Biochemist: The target is a bacterial VOC domain-containing protein, or one domain of it: MKLNHLDLQVPDVQATARFFVRYCGFTSHAKNHDSPAIAMLGGTDGFVLILQRRKRDSDVFPEDFHLGFLQDSEAPVLAFHERVKADGLEVSDVIRNNRGTLVYCRAPGGILVEVSCRPGAV

The starting design is a 76-residue minibinder: SMYPETMREAARFFQDNFEKLQDIGVKLEKKGKGKEYRKLMKEYVALMREIAKTKDVVKGFSVFLRYRKMLMALLQ

The two are predicted to dock like this:
Amino acid sequence: MKLNHLDLQVPDVQATARFFVRYCGFTSHAKNHDSPAIAMLGGTDGFVLILQRRKRDSDVFPEDFHLGFLQDSEAPVLAFHERVKADGLEVSDVIRNNRGTLVYCRAPGGILVEVSCRPGAV
Amino acid sequence: SMYPETMREAARFFQDNFEKLQDIGVKLEKKGKGKEYRKLMKEYVALMREIAKTKDVVKGFSVFLRYRKMLMALLQ
Repeated sequence: MKLNHLDLQVPDVQATARFFVRYCGFTSHAKNHDSPAIAMLGGTDGFVLILQRRKRDSDVFPEDFHLGFLQDSEAPVLAFHERVKADGLEVSDVIRNNRGTLVYCRAPGGILVEVSCRPGAV
Repeated sequence: SMYPETMREAARFFQDNFEKLQDIGVKLEKKGKGKEYRKLMKEYVALMREIAKTKDVVKGFSVFLRYRKMLMALLQ
């Protein structure tokens, strides 16, 4: 059984879509549309990310809700950290512990994103 | 469930998606792969007609991504 799509309700569809396209390897395929109501993003292996406008301002994500992007090596984790930090996003320091090398970045709308690799990845 | 505005915006994206597949088709015709393109597009249109009956946005976008990938592979 494979997780192949996710539908998230966010306060700013356009800003959130730009984050996932710019930093997380998604493609919008939207040529001439920039919709505040919905975004449809294509990921790796046909993964589908749908972003919809949040129905109620109180429908916030729990603080620790997050998406993880496990990398095969440390280099792309460090490159992600450098890029989001240089662009002024809310991002953790690089964390190295018994779970590996990890970076946490706050996407627009409060979604926490983890980019990481396992211990011993080169 | 989606709001009616969200469904209208989704329909605009699916029209844009179809136009993108046609743009790839122009390139495939020039490369002599028009028969393969037209076969895949007949399948795509049939699938999208069935999906439109249920307004399944996720399934519709997934089908678009799959057929775009198949068409792009023919260009290589």

Where do they meet?

Structural biologist: Every structure and outcome here is a computational prediction, with no assay behind it. The binder's first helix lies along the target loop from His29 to Ala37 and reaches the strand residues Ile38 and Met40. Its third helix covers target strands around Met40, Gly42 and Val48 and also meets target His29. The best design so far serves as the template for each trial.

Biochemist: Trial 1 makes two mutations in the binder's first helix, Arg12→Ala and Asp16→Glu. The arginine rests against target His33, and the aspartate hydrogen-bonds to the backbone of target Lys31. Does the pair help or hurt?

Structural biologist: It is predicted to hurt, so the starting design remains the template. The variant cannot be placed reliably on the target, which leaves the cause open.

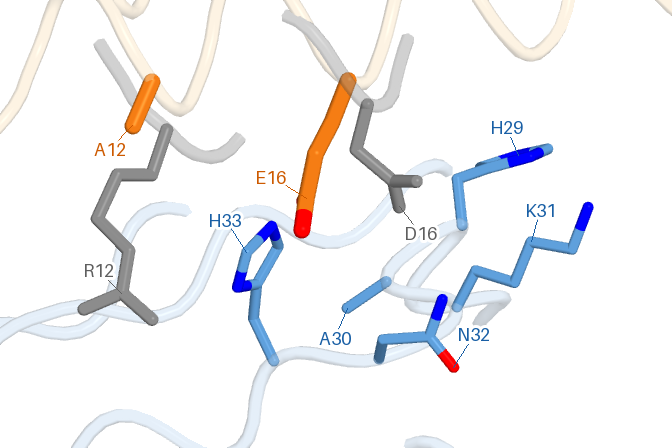
Arg12→Ala and Asp16→Glu laid onto the earlier pose beside target His29 to His33, with old side chains gray, new ones orange and target residues blue. The close-ups each come from a single predicted structure, whose polar contacts are dashed; the discussion ignores those that don't recur across predictions.

Biochemist: Trial 2 combines Phe13→Ile and Lys20→Glu in that helix. The phenylalanine touches target Ala30, His33, Ser35, Ile38 and Met40; the lysine touches target His29 and Lys31, bonding to the His29 backbone. Do these make a weaker binder?

Structural biologist: No, a far stronger one is predicted, and it becomes the template. Ile13 fits against target Ala30 and Ile38, Glu20 hydrogen-bonds to target His29, and binder Glu9 gains a bond to target Ser35. A compact hydrophobe may let the helix settle, and an acid may suit the histidine and lysine nearby, but the two effects cannot be separated.

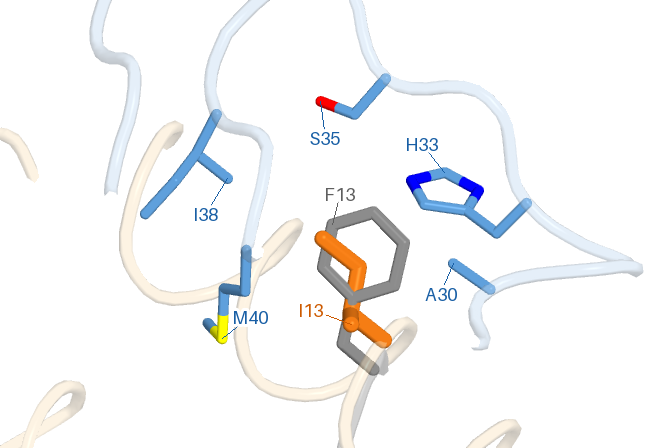
Phe13→Ile with target Ala30, His33, Ser35, Ile38 and Met40.

Biochemist: Trial 3 pairs Arg12→Thr, where the arginine meets target His33, with Phe64→Ile in the third helix, where the ring meets target His29. How would you describe the impact?

Structural biologist: Most likely negative, with a large predicted loss. Neither new residue keeps a stable contact, and binder Ile13 and Asp16 both leave target Ala30. Support for the target loop may weaken from two sides, though either mutation could dominate.

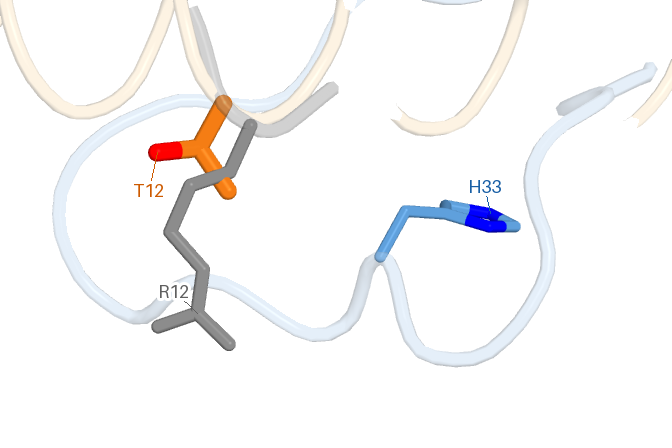
Arg12→Thr beside target His33.

Biochemist: Trial 4 has Met2→Leu in the binder's opening loop and Asn17→Ser in the first helix. The methionine lies against target Ile38, while the asparagine grazes target His29. Is this a gain in affinity?

Structural biologist: No, computed affinity falls. Ser17 hydrogen-bonds to target His29, but Leu2 only brushes target Gln52, and binder Glu5 loses its salt bridge to target Arg53. The pair may shift the helix at a cost that the new bonds do not repay.

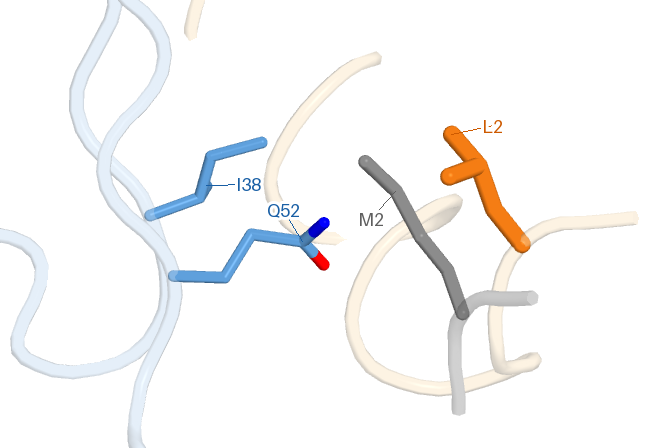
Met2→Leu with target Ile38 and Gln52.

Biochemist: Trial 5 introduces Glu9→Asn and Arg12→Pro in the first helix. The glutamate bonds to target Ser35 and touches Ala37; the arginine leans on target His33. Should we expect improvement?

Structural biologist: No, expect a steep decline. Asn9 touches target Ala37 and Ile38 without the serine bond, and Pro12 has no lasting contact. Proline lacks the amide hydrogen a helix needs, so distortion is plausible, although the lost bond could also matter.

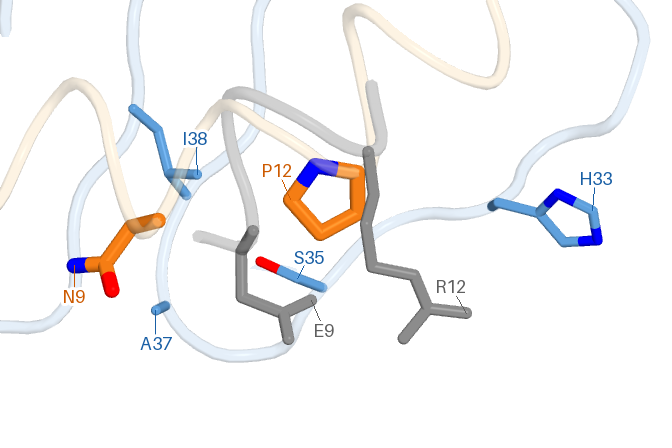
Glu9→Asn and Arg12→Pro with target His33, Ser35, Ala37 and Ile38.

Biochemist: Trial 6 is Glu9→Asp alone, shortening the acid that meets target Ser35 and Ala37. In brief, what is the expected effect?

Structural biologist: It is expected to enhance binding, and it joins the template. Asp9 retains the hydrogen bond to target Ser35, while binder Tyr3 picks up contacts with target Arg53 and Arg54. The shorter side chain may make the same bond while giving up less flexibility.

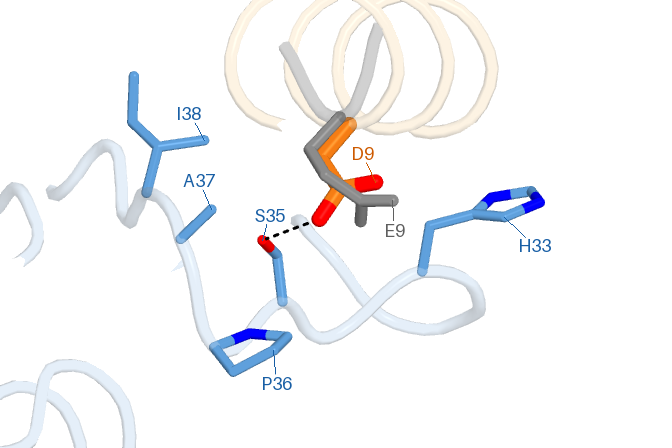
Glu9→Asp with target His33 and Ser35 to Ile38.

Biochemist: Trial 7 combines Tyr3→Asp in the opening loop with Arg12→Ala. The tyrosine lies against target Arg53 and bonds to the Arg54 backbone; binder Arg12 touches target His33 and bonds to it through its own backbone. Help or hurt?

Structural biologist: The prediction is that they help, and both carry forward. Asp3 only skims target Arg53, and Ala12 still reaches target His33. An acid may suit the target's basic Arg53 to Lys55 stretch, but the contacts do not clearly explain the gain or assign it to either mutation.

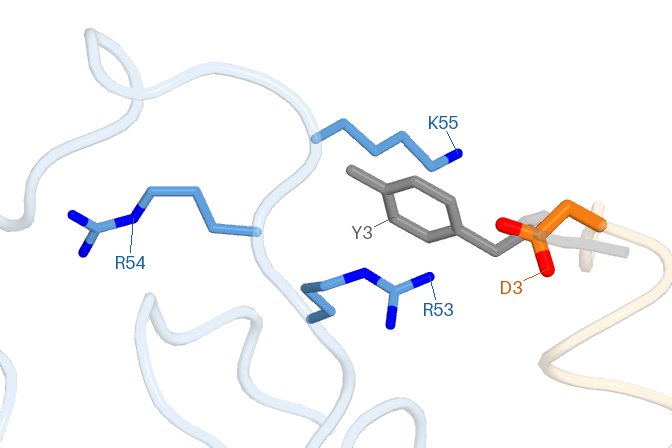
Tyr3→Asp near target Arg53, Arg54 and Lys55.

Biochemist: Trial 8 makes Glu5→Phe in the first helix and Val58→Lys in the third. The glutamate touches target Ala37 and forms a salt bridge with Arg53; the valine sits against target His5. Is the binder weaker?

Structural biologist: Yes, far weaker in the prediction, with no dependable bound arrangement. Removing a salt bridge and putting a charge in place of a nonpolar contact could each be costly, but that is inference from the template.

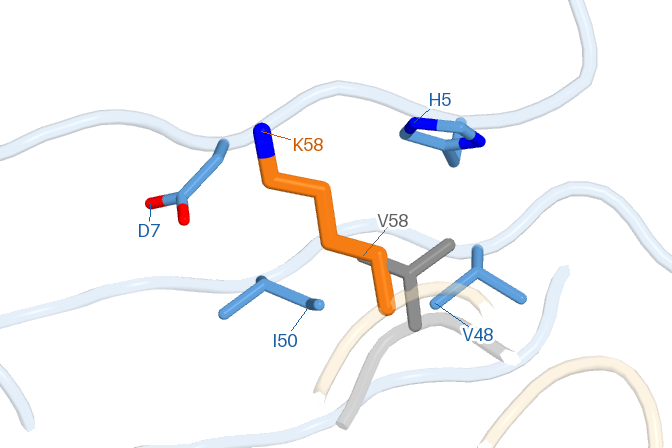
Val58→Lys with target His5, Asp7, Val48 and Ile50.

Biochemist: Trial 9 is Thr6→Met, at a first-helix position touching target Ile38. What impact does it have?

Structural biologist: Most likely negligible, by the prediction, so the template keeps threonine. Met6 reaches target Ala37 and Gln52 as well as Ile38. The extra contact may only offset the cost of ordering a long, flexible side chain.

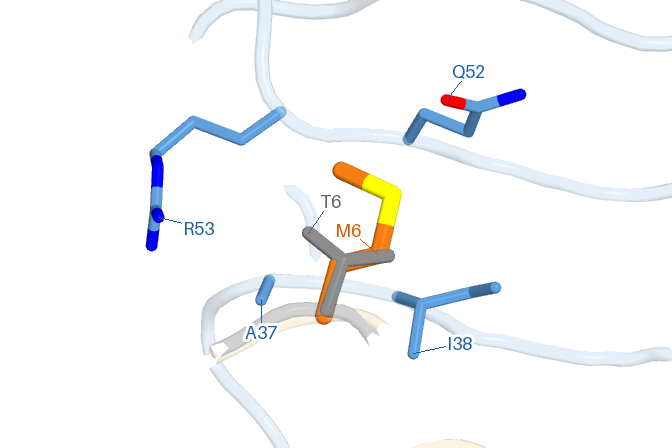
Thr6→Met with target Ala37, Ile38, Gln52 and Arg53.

Biochemist: Trial 10 is Phe61→Trp in the third helix. The phenylalanine covers target Met40, Leu41, Gly42 and Val48. Is this a gain-of-affinity mutation?

Structural biologist: No, it sharply reduces predicted affinity. Trp61 reaches target His29 and Ile50 and bonds to the Leu41 backbone, but leaves Gly42. Binder Ile13 also loses target Ile38, and binder Leu65 loses target Gly46. The larger ring probably disturbs the surrounding fit despite making new contacts itself.

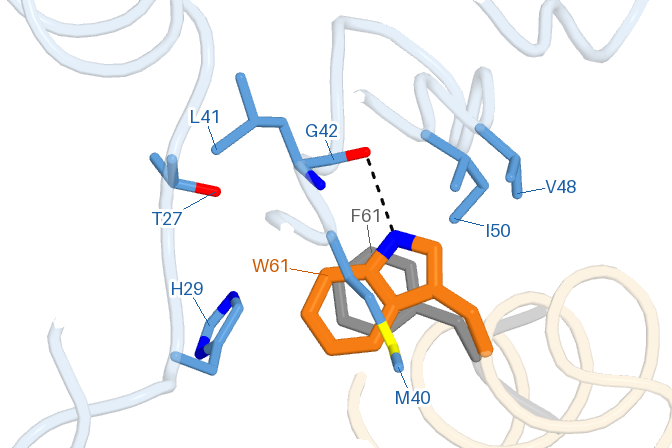
Phe61→Trp with target His29, Met40, Leu41, Gly42, Val48 and Ile50.

Biochemist: Trial 11 brings Asp9→Thr and Phe14→Ala to the first helix. The aspartate touches target His33 and bonds to Ser35; the phenylalanine rests on target Met40. Should the binder improve?

Structural biologist: No, expect a large decline. Thr9 preserves the serine bond, but Ala14 falls short of the target, and binder Ile13 loses target Ile38. Less hydrophobic cover over target Met40 is a plausible cause, though the loss of the acid is not tested separately.

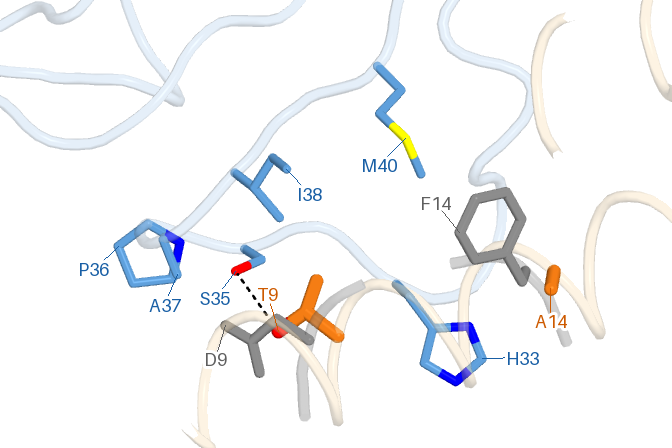
Asp9→Thr and Phe14→Ala with target His33, Ser35, Ile38 and Met40.

Biochemist: Trial 12 is Ala12→Ser, where the alanine touches target His33. What is the short answer on binding?

Structural biologist: It is expected to have essentially no effect, and alanine stays. Ser12 touches the same histidine, so the added hydroxyl seems to offer little.

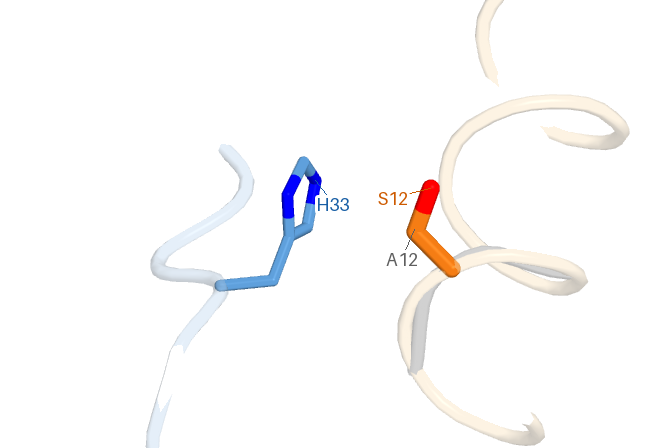
Ala12→Ser beside target His33.

Biochemist: Trial 13 pairs Gln15→Asp with Asp23→Glu, both in the first helix. The glutamine has no consistent partner, and the aspartate just grazes target Lys31. Do they help or hurt?

Structural biologist: Neither, as modelled, so the template stands. Asp15 remains out of contact, while Glu23 forms a salt bridge with target Lys31. Such bridges at an interface edge often add little, perhaps because water serves both charges about as well.

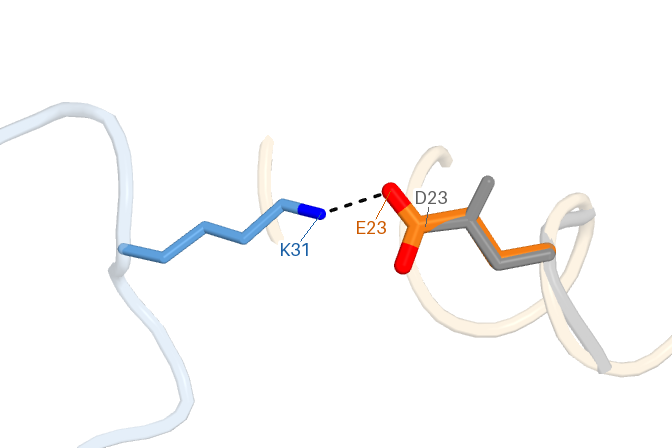
Asp23→Glu beside target Lys31.

Biochemist: Trial 14 is Leu65→Ala in the third helix, where the leucine lies over target Gly42 and Gly46. Does that weaken binding?

Structural biologist: Yes, predicted binding is weaker. Ala65 no longer holds a contact with the target. Glycines have no side chain to meet the binder halfway, so leucine's reach probably matters here.

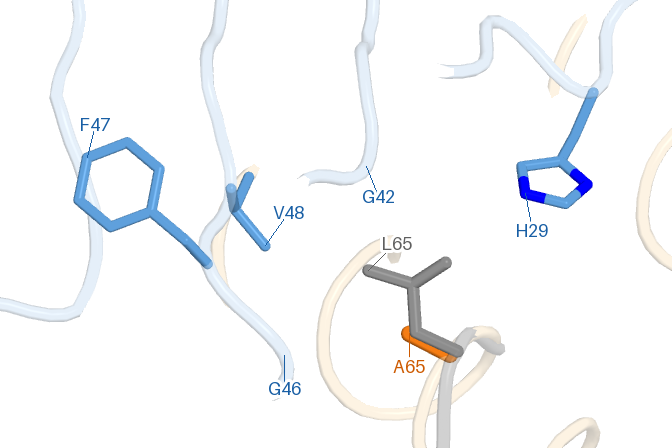
Leu65→Ala with target His29, Gly42, Gly46, Phe47 and Val48.

Biochemist: Trial 15 combines Val58→Ser and Phe64→Leu, replacing the third helix's contacts with target His5 and His29, respectively. How would you describe the impact?

Structural biologist: Strongly negative, most likely, going by the prediction. Ser58 still meets target His5, but Leu64 loses target His29, and binder Asp16 loses its hold on target Ala30 and Asn32. The resemblance to trial 3 suggests that an aromatic ring helps position the target loop, although neither trial isolates it.

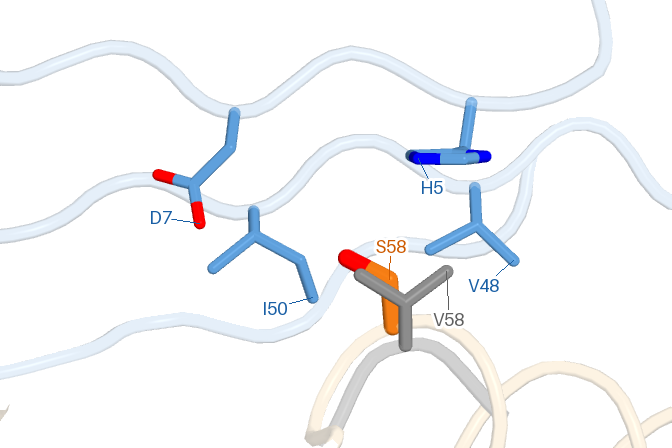
Val58→Ser with target His5, Asp7, Val48 and Ile50.

Biochemist: Trial 16 is Asp23→Lys, reversing the charge that lightly touches target Lys31. Does affinity rise?

Structural biologist: No, computed affinity is about unchanged, and aspartate stays. Lys23 finds no regular partner. Together with trial 13, this suggests the position is too peripheral for its charge to count for much.

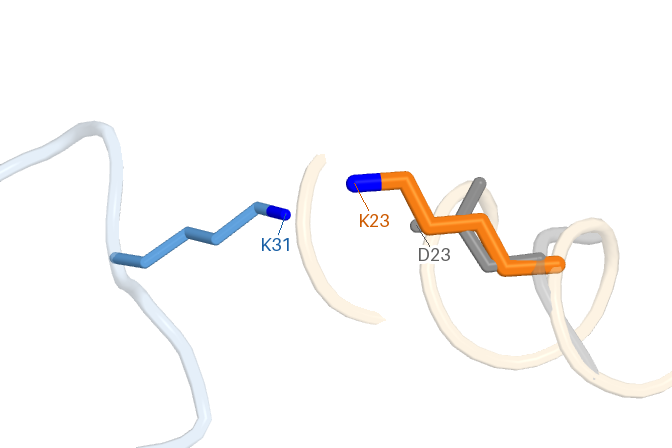
Asp23→Lys beside target Lys31.

Biochemist: Trial 17 makes Asp16→Asn and Phe61→Leu. The aspartate touches target Ala30 and Asn32 and bonds to the backbone of Asn32 and His33; the ring covers target Met40, Leu41, Gly42 and Val48. Should we expect a better binder?

Structural biologist: No, expect a much poorer one. Asn16 only brushes the target loop, without those bonds, and Leu61 misses target Gly42 while keeping the other contacts. Both the carboxylate and the flat ring may be needed, but their shares are unresolved.

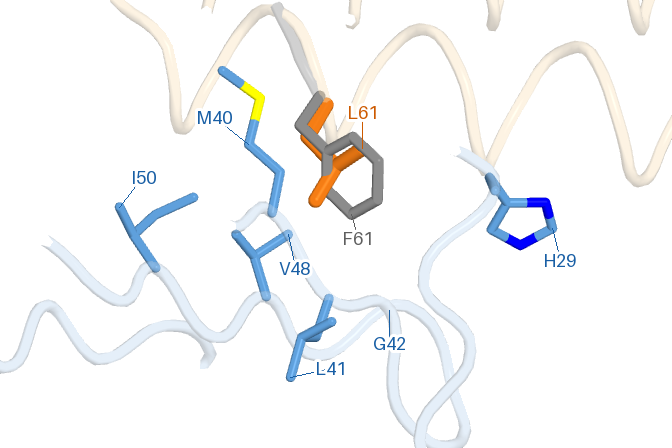
Phe61→Leu with target Met40, Leu41, Gly42 and Val48.

Biochemist: Trial 18 pairs Asp16→His with Phe64→Gln. The aspartate holds the target backbone at Asn32 and His33, and the phenylalanine meets target His29. Briefly, what effect is expected?

Structural biologist: The pair is expected to diminish binding. His16 touches target His29 but gives up the backbone bonds, and Gln64 makes no persistent contact. Either loss could loosen the grip on the loop.

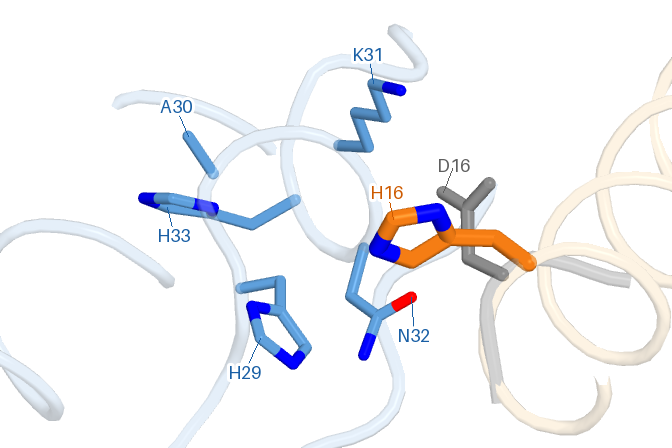
Asp16→His with target His29 to His33.

Biochemist: Which design comes out best overall?

Structural biologist: The template from trial 7, carrying Tyr3→Asp, Glu9→Asp, Arg12→Ala, Phe13→Ile and Lys20→Glu. It is predicted to bind far better than the start, with a confidently modelled interface. Its sequence is: SMDPETMRDAAAIFQDNFEELQDIGVKLEKKGKGKEYRKLMKEYVALMREIAKTKDVVKGFSVFLRYRKMLMALLQ

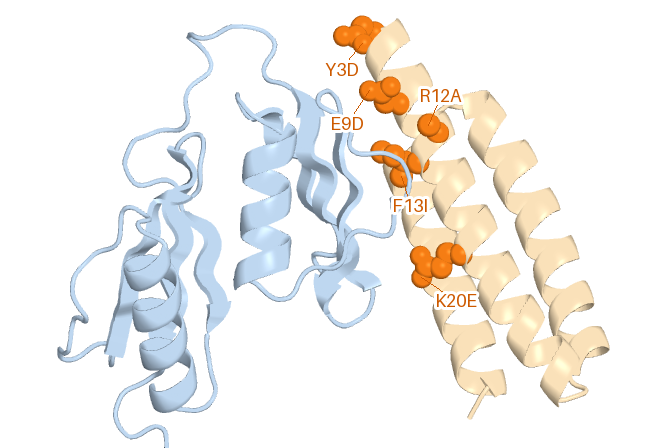
The final complex, with the target pale blue, the binder pale orange and side chains that differ from the start as orange spheres.

Biochemist: What does this target want from a binder?

Structural biologist: Over the target strands, the predictions favor closely fitted hydrophobic side chains: binder Phe61 on the patch from Met40 to Gly42 and Val48, and binder Leu65 over the two glycines. Single mutations support both. Paired mutations give less direct support to binder Ile13 and Phe14 near target Ile38 and Met40, and to binder Val58 against target His5.

Along the target loop, they favor acids placed for hydrogen bonding: a short Asp9 for target Ser35, Asp16 for the target backbone at Asn32 and His33, and Glu20 for target His29, which also meets the binder's aromatic Phe64. Of these, only Asp9 is isolated by a single mutation. Alanine or serine suffices at binder position 12, while added contacts at positions 6 and 23 bring no clear gain.

The predictions argue against enlarging binder Phe61 or trimming Leu65. Less certainly, they also disfavor proline within the first helix, replacing Asp16, and removing the rings at binder positions 14, 61 and 64.